The target is an SMI1/KNR4 family protein, and the binder is a 64-residue minibinder.

Target sequence: MTTILRHPRPGFMWDWWAVDAHGFLVQFSGGPAPEHLLVHVDRVDAAAAWAEENCPAWFNDAPPSLHAFSCNGELPVYTRNSVPDSPLQLCDAPAAIADLAALVELHKAVGDTWTVYLDEGWV

Starting binder sequence: MSELRKGQVANAYHKIVKHMFGVYYPGMKVSEEEYREMIRLAREKAGLNEEELAYFRKILDAFQ

Co-folded model of the target and the binder:
Amino acid sequence: MTTILRHPRPGFMWDWWAVDAHGFLVQFSGGPAPEHLLVHVDRVDAAAAWAEENCPAWFNDAPPSLHAFSCNGELPVYTRNSVPDSPLQLCDAPAAIADLAALVELHKAVGDTWTVYLDEGWV
Amino acid sequence: MSELRKGQVANAYHKIVKHMFGVYYPGMKVSEEEYREMIRLAREKAGLNEEELAYFRKILDAFQ
């Protein structure tokens, strides 16, 4: 059973990654994360900053290439914010991102899911 | 407003927070001036219309 942190620290907002059951990279923004990421917070933040600077196509292409979900303040609920047609797989991600995403192996594939309830069978 | 757009508004919120406060969000509440600046950024940089701004405000309030 994976324990879910509601926030790693009070007021902390972060982007973090996972790999889904089909091997796709998934980005989660602004909400709760699995507790075992806590010891990696600085790596996750550095990787997020690096990706925004060095991988703009993931976010800005139409369509984007990344499965991405954002927390709207309803914890631990994530709502899709991107619809990729050729989503990025973990094996094709830069090593720094792939190594972090591999720490969180989702039990389900995001597929065309609109809402991820993180504590309902995903982690 | 579509479900996709709701997720995109939430994403805009997190980008604005990261822009204004970095990866560490200082304190638990924003000042009235910071709140107004976040609304201005949501409207002017993220291009949110009035319905989307109402949702943005709900998100902001939920994180306070």

Everything reported here, from the structures to the binding outcomes, was computed with a structure prediction model; none of it was measured in an assay.

In trial 1 the binder was changed by the substitutions Q8N and A10L, both on helix 1. What followed for predicted binding was a large impairment, so the starting design remained the current lead. There, binder Q8 packed against target N81 and binder A10 against target N72. Neither replacement side chain was placed with confidence, so its new contacts cannot be described. Leucine is much bulkier than alanine and may have fitted poorly at position 10, although the two changes were not tested apart.

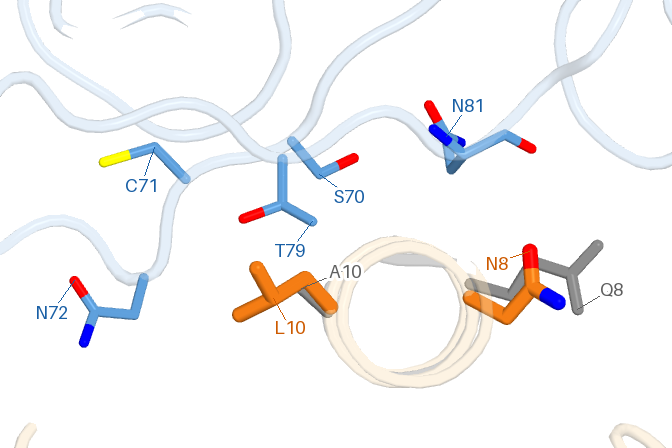
Close-up of A10L and Q8N, with the old side chains in gray, the new ones in orange and target residues S70, C71, N72, T79 and N81 in blue. Here and below, any dashes link polar atoms that lie close in one sampled model; the text goes by what most predictions agree on, which may be fewer bonds.

Trial 2 combined A10T with K18R, again on helix 1. Once these substitutions were adopted, the binder was predicted to bind the target far more loosely, and the current lead stayed in place. Binder K18 had formed salt bridges with target D15 and E52. R18 kept E52 but exchanged D15 for D45, also hydrogen bonding to the D45 backbone and packing on A48. T10 held N72 and added S70. On helix 3, binder Y55 lost its hydrogen bond to N72, and A62 its packing on G73. Positive charge was preserved at position 18, so loss of charge does not explain the result.

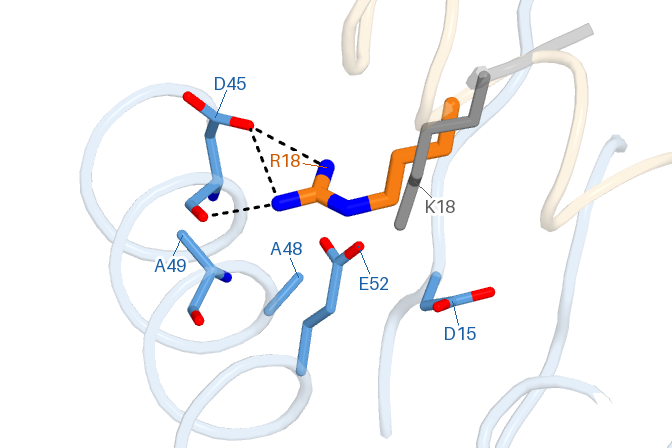
Close-up of K18R with target residues D15, D45, A48, A49 and E52.

Trial 3 tested K18H on helix 1 together with F63L on helix 3. Predicted affinity decreased sharply relative to the current lead, which was retained. Binder F63 had packed on target M13, C71, N72 and G73, while K18 had bridged D15 and E52. Neither new side chain had a reliable predicted position. Histidine is less dependably charged than lysine, which may have weakened the pairing with the acidic residues, but the contribution of F63L could not be separated.

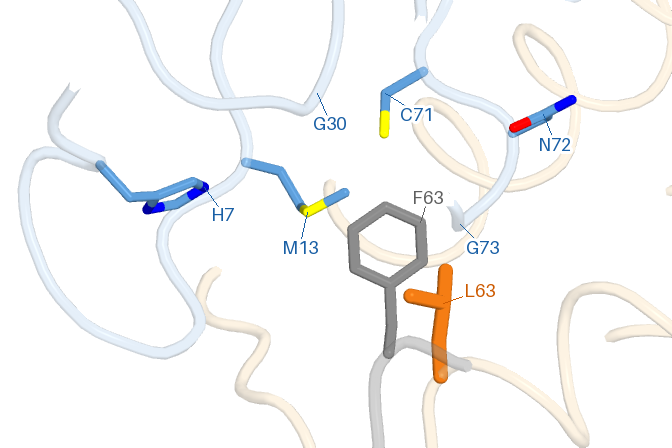
Close-up of F63L with target residues H7, M13, G30, C71, N72 and G73.

In trial 4, A10V and V17F were evaluated, both on helix 1. The resulting binder was predicted to be a much looser binder of the target than the current lead, which did not change. Binder A10 had rested on target N72 and V17 on target M13. The model gave no trustworthy placement for either V10 or F17. Both substitutions added bulk, and crowding is a plausible reason for the decline.

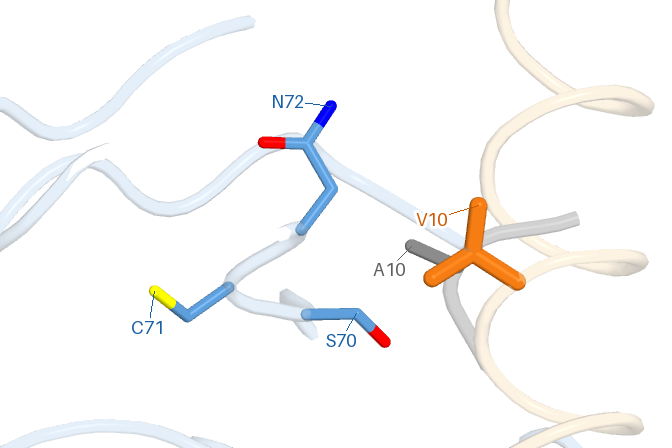
Close-up of A10V with target residues S70, C71 and N72.

Trial 5 paired Y25V, in the loop after helix 1, with F63L on helix 3. When these were put into the binder, predicted affinity for the target fell, and the current lead was kept. Y25 had packed on target G11 and joined it through a backbone-to-backbone hydrogen bond; V25 packed on F12 instead. L63 retained only G73 of the four residues F63 had touched. Binder V17 also lost M13, K18 its salt bridge with E52, and Y55 its hydrogen bond to N72. The smaller, non-aromatic side chains probably covered less of the target.

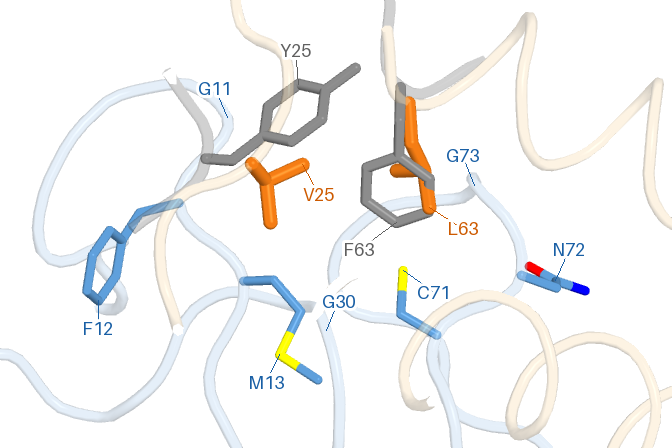
Close-up of F63L and Y25V with target residues G11, F12, M13, G30, C71, N72 and G73.

Trial 6 introduced N11F on helix 1 and Y25R in the loop. In summary, the direction of predicted binding to the target was upward, and this variant became the current lead. Binder N11 had packed only on target N81, whereas F11 reached S29, F59, N60 and N81. R25 gave up the backbone hydrogen bond to G11 and made only slight contact with P10 and G11. Nearby, binder K15 gained a hydrogen bond to the F59 backbone and a salt bridge with D61. The larger aromatic surface at position 11 may have helped, but the gain belongs to the pair.

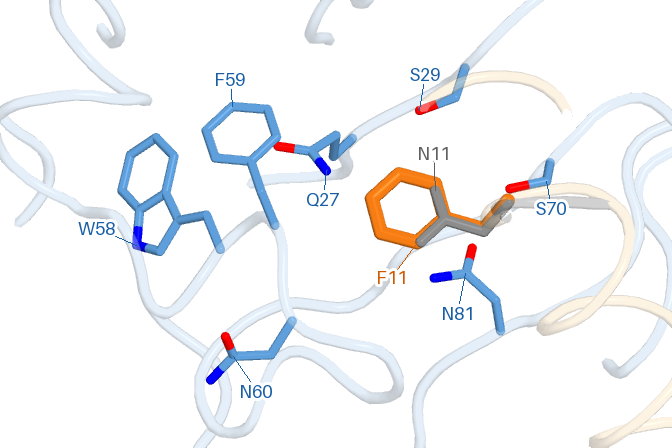
Close-up of N11F with target residues Q27, S29, W58, F59, N60, S70 and N81.

In trial 7 the new lead was changed by Q8R on helix 1 and V23S in the loop. What followed for binding was predicted to be essentially no net effect, and the lead was not replaced. R8 still packed on target N81. V23 had packed on target F12 and D45, while S23 came only lightly against G11 and M13. Binder Y13 gained M13, and H14 gained packing on W14 and a hydrogen bond to D15. In exchange, L4 lost R80, and H14 lost G30 and its hydrogen bond to the C71 backbone. These gains and losses may have offset one another.

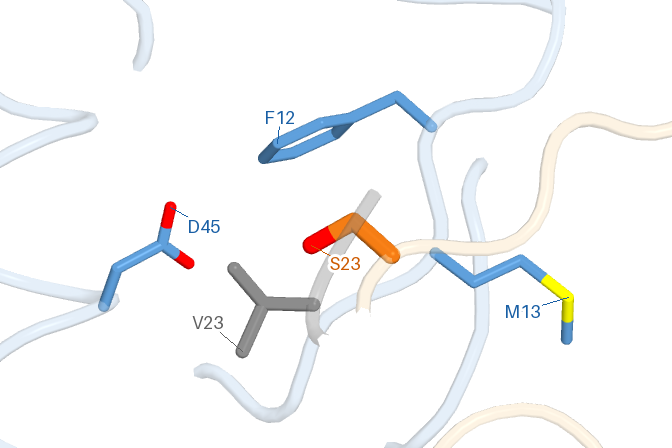
Close-up of V23S with target residues F12, M13 and D45.

Trial 8 tested H14D and K15E, neighbors on helix 1. Once they were adopted, the binder was predicted to bind the target far more loosely, and the current lead stood. H14 had packed on target M13, S29 and G30 and hydrogen bonded to the C71 backbone; K15 had bonded to the F59 backbone and bridged D61. The new side chains could not be placed confidently. Reversing the charge at position 15 would be expected to disfavor its pairing with acidic D61.

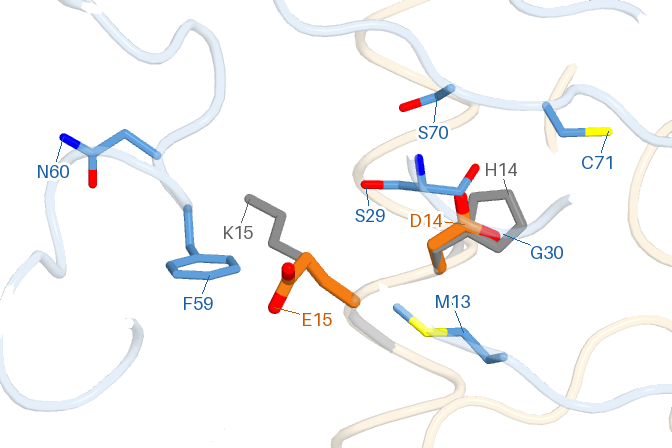
Close-up of H14D and K15E, laid onto the earlier design's pose, with target residues M13, S29, G30, F59, N60, S70 and C71.

Trial 9 combined L4K, near the start of helix 1, with F63T on helix 3. Predicted affinity dropped steeply relative to the current lead, which was retained. Binder L4 had packed on target R80, N81, S82, V83 and W114, and F63 on C71, N72 and G73. No dependable pose emerged for either replacement. Both substitutions exchanged a hydrophobic side chain for a polar one, which probably weakened packing, though their separate effects are unknown.

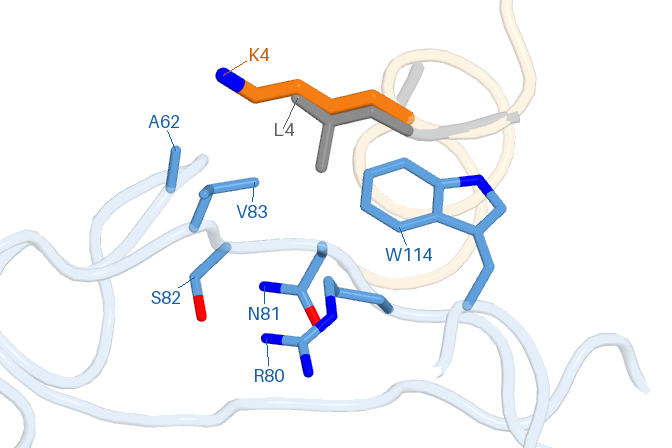
Close-up of L4K with target residues A62, R80, N81, S82, V83 and W114.

In trial 10, F11R and K15H were evaluated on helix 1. The resulting binder was predicted to be looser than the current lead, which was kept. R11 formed a salt bridge with target D15 and hydrogen bonds to S29 and the W58 backbone, and packed on F59, D61 and N81. H15, however, only grazed F59, losing K15's backbone hydrogen bond there and its salt bridge with D61. Elsewhere, binder Y13 gained M13, H14 gained W14, and R25 gained a backbone-to-backbone bond with G11; H14 lost G30 and the C71 backbone, and K18 its packing on E52. The new polar contacts apparently did not make up for the losses.

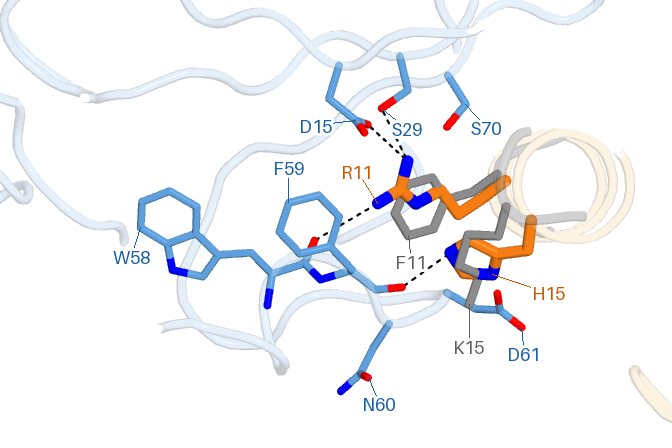
Close-up of F11R and K15H with target residues D15, S29, W58, F59, N60, D61 and S70.

Trial 11 placed V23F and R25N in the loop. With both in the binder, predicted affinity for the target held at about the same level, and the current lead was not replaced. F23 kept V23's packing on target D45 but lost F12. N25, like R25, made only slight contact with P10 and G11. Binder Y13 gained M13, while K18 lost its packing on E52. The small changes in contact are consistent with the small change in predicted binding.

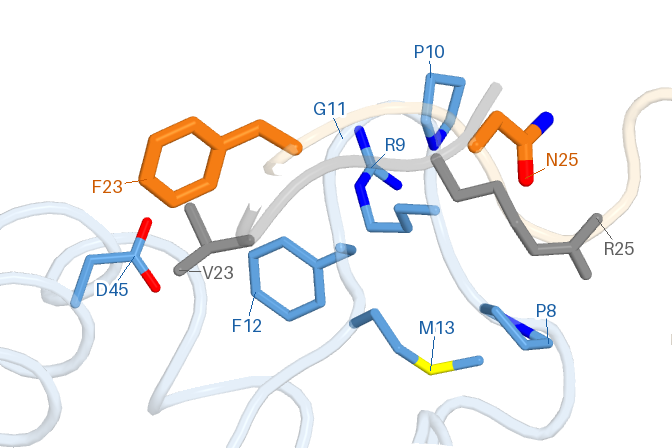
Close-up of V23F and R25N with target residues P8, R9, P10, G11, F12, M13 and D45.

Trial 12 joined L4M on helix 1 with F63Y on helix 3. In summary, the direction of predicted binding to the target was downward, and the current lead remained. M4 kept target N81, S82, V83 and W114 but lost R80. Y63 retained G73, gained M13, and hydrogen bonded to the backbones of G30 and C71, while its packing on C71 and N72 disappeared. The contacts do not clearly explain the decline, since the losses came with new hydrogen bonds.

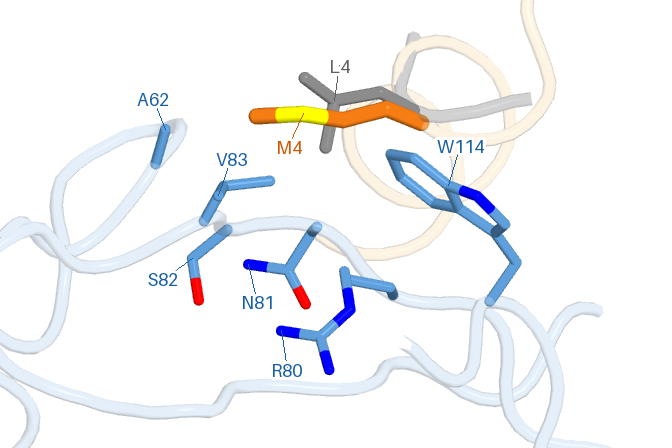
Close-up of L4M with target residues A62, R80, N81, S82, V83 and W114.

In trial 13 the binder was changed by K15H on helix 1 and V23L in the loop. What followed for predicted binding was impairment, and the current lead was retained. H15 packed on target F59 and hydrogen bonded to D15, but lost K15's bond to the F59 backbone and its salt bridge with D61. L23 kept V23's packing on F12 and D45. The backbone of binder G7 gained a hydrogen bond to S70, and K18 lost its packing on E52. The missing salt bridge may have contributed, although the two substitutions were not separated.

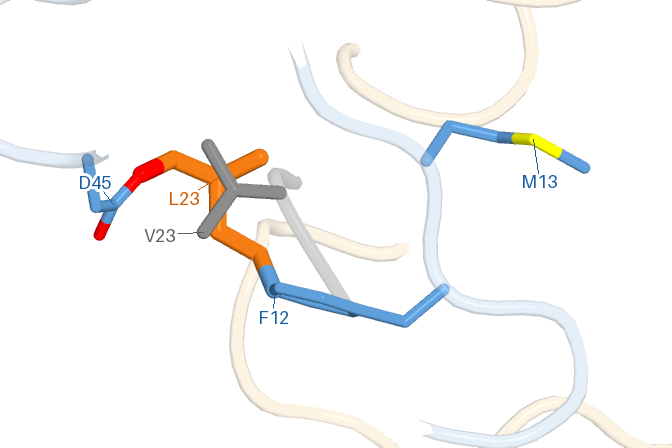
Close-up of V23L with target residues F12, M13 and D45.

Trial 14 made two loop changes, V23N and R25Y, the second restoring the starting residue. Once they were adopted, the binder was predicted to bind the target more tightly, and this variant became the current lead. N23 kept its packing on target F12, hydrogen bonded to D45, and formed a backbone-to-backbone bond with M13. Y25 lightly touched P10, G11, F12 and M13. Binder Y13 gained M13, and H14 gained W14 and a hydrogen bond to D15; L4 lost R80, and H14 lost G30 and the C71 backbone. Asparagine's polar side chain probably suited D45 better than valine's, but the improvement was shared by both changes.

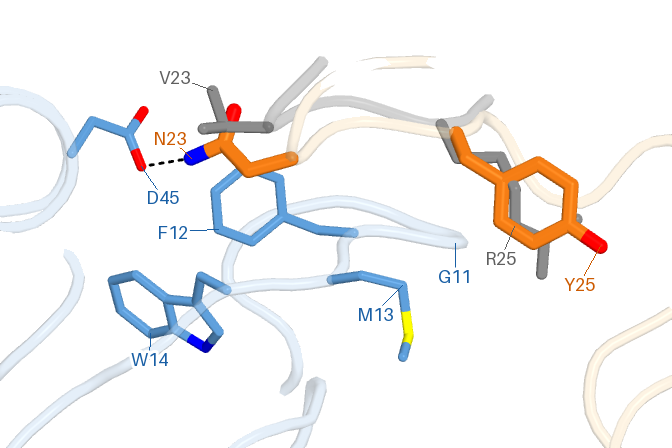
Close-up of V23N and R25Y with target residues G11, F12, M13, W14 and D45.

Trial 15 tested K18I on helix 1 with N23R in the loop. Predicted affinity decreased relative to the current lead, which was kept. I18 lost both salt bridges, to target D15 and E52, and only skimmed M13. R23 kept the backbone bond to M13, bridged D45 and packed on D45 and A48, but lost F12. Binder L4 regained R80, and the G7 backbone hydrogen bonded to S70. Removing the positive charge at position 18 may have cost more than the new charge at 23 returned.

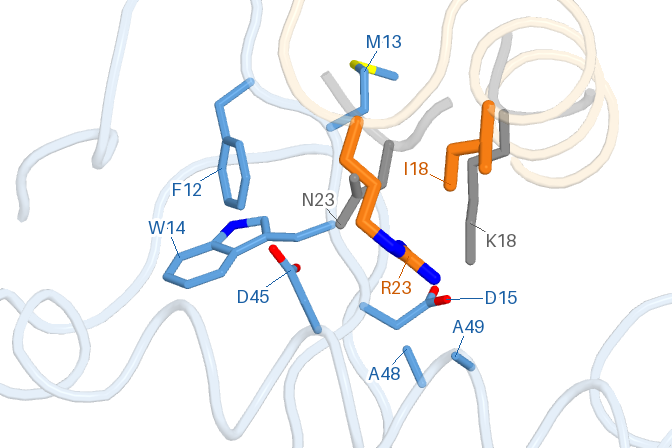
Close-up of N23R and K18I with target residues F12, M13, W14, D15, D45, A48 and A49.

In trial 16, G7Q on helix 1 and Y24V in the loop were evaluated. The resulting binder was predicted to be far looser than the current lead, which did not change. G7 had lightly touched target S70, T79, R80 and N81; Q7 hydrogen bonded to N72 and packed on T79, N81 and W114. Y24 had packed on R9 and F12, whereas V24 formed a backbone-to-backbone bond with G11. The whole binder shifted: F11 gained P63 and K18 a salt bridge with D45, while L4 lost S82, Q8 lost N81 and A10 lost N72. The bulk added at glycine may have contributed to the shift.

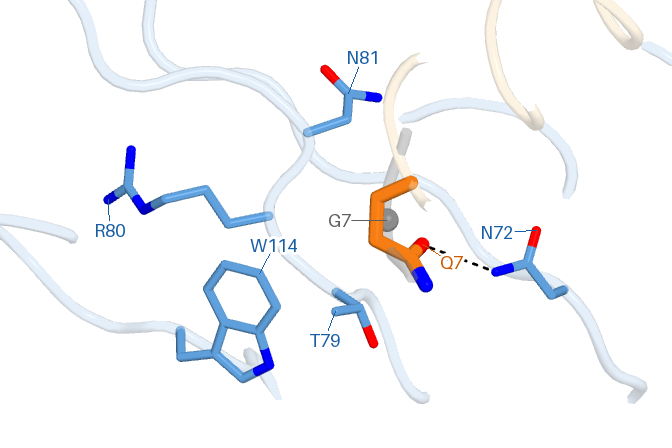
Close-up of G7Q with target residues N72, T79, R80, N81 and W114.

Trial 17 combined Y13F on helix 1 with N23S in the loop. When these were put into the binder, predicted affinity for the target fell, and the current lead was retained. F13 still packed on target M13. S23 made only slight contact with F12 and M13, losing N23's hydrogen bond to D45 and its backbone bond to M13. Those lost polar contacts may account for part of the decline, though Y13F cannot be excluded.

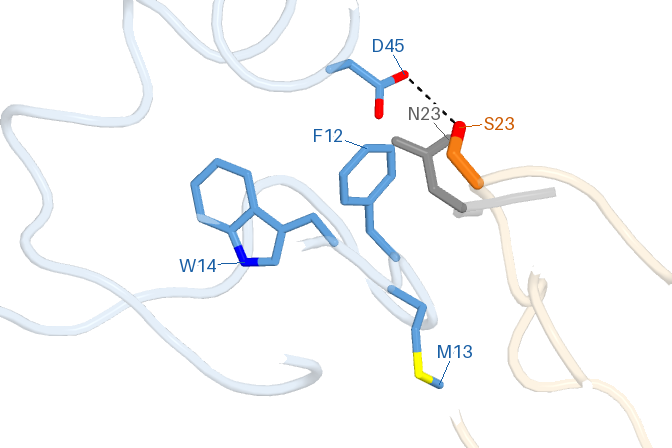
Close-up of N23S with target residues F12, M13, W14 and D45.

The best design overall was the variant from trial 14. It differed from the starting binder only by N11F and V23N, and its predicted binding was far better.

Final binder sequence: MSELRKGQVAFAYHKIVKHMFGNYYPGMKVSEEEYREMIRLAREKAGLNEEELAYFRKILDAFQ

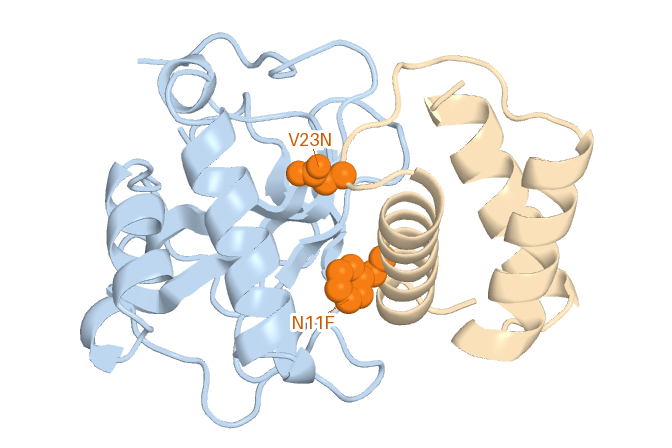
The whole final complex, with the target in pale blue, the binder in pale orange and the side chains that differ from the start as orange spheres.

For this target, the predictions favored a binder whose helix 1 carried most of the interface, supported by the following loop and helix 3. Position 4 appeared to want a hydrophobic side chain against N81, S82, V83 and W114; lysine and methionine both accompanied declines. Position 10 appeared to want small alanine beside N72, since leucine, threonine and valine each came with a large loss. At position 11, phenylalanine was favored over asparagine and arginine. Lysine was favored at 15, near F59 and D61, and at 18, facing D15 and E52; even arginine at 18 accompanied a large loss. Phenylalanine at 63 suited the surface around M13, C71, N72 and G73 better than leucine, threonine or tyrosine.

In the loop, asparagine at 23 looked best, with its links to D45 and M13, while position 25 tolerated several residues. Position 8 accepted arginine without a clear change. The predictions advised against acidic side chains at 14 and 15 together, and against combining a larger residue at 7 with loss of the aromatic at 24. Because every trial changed two positions, these preferences remain provisional for any single residue.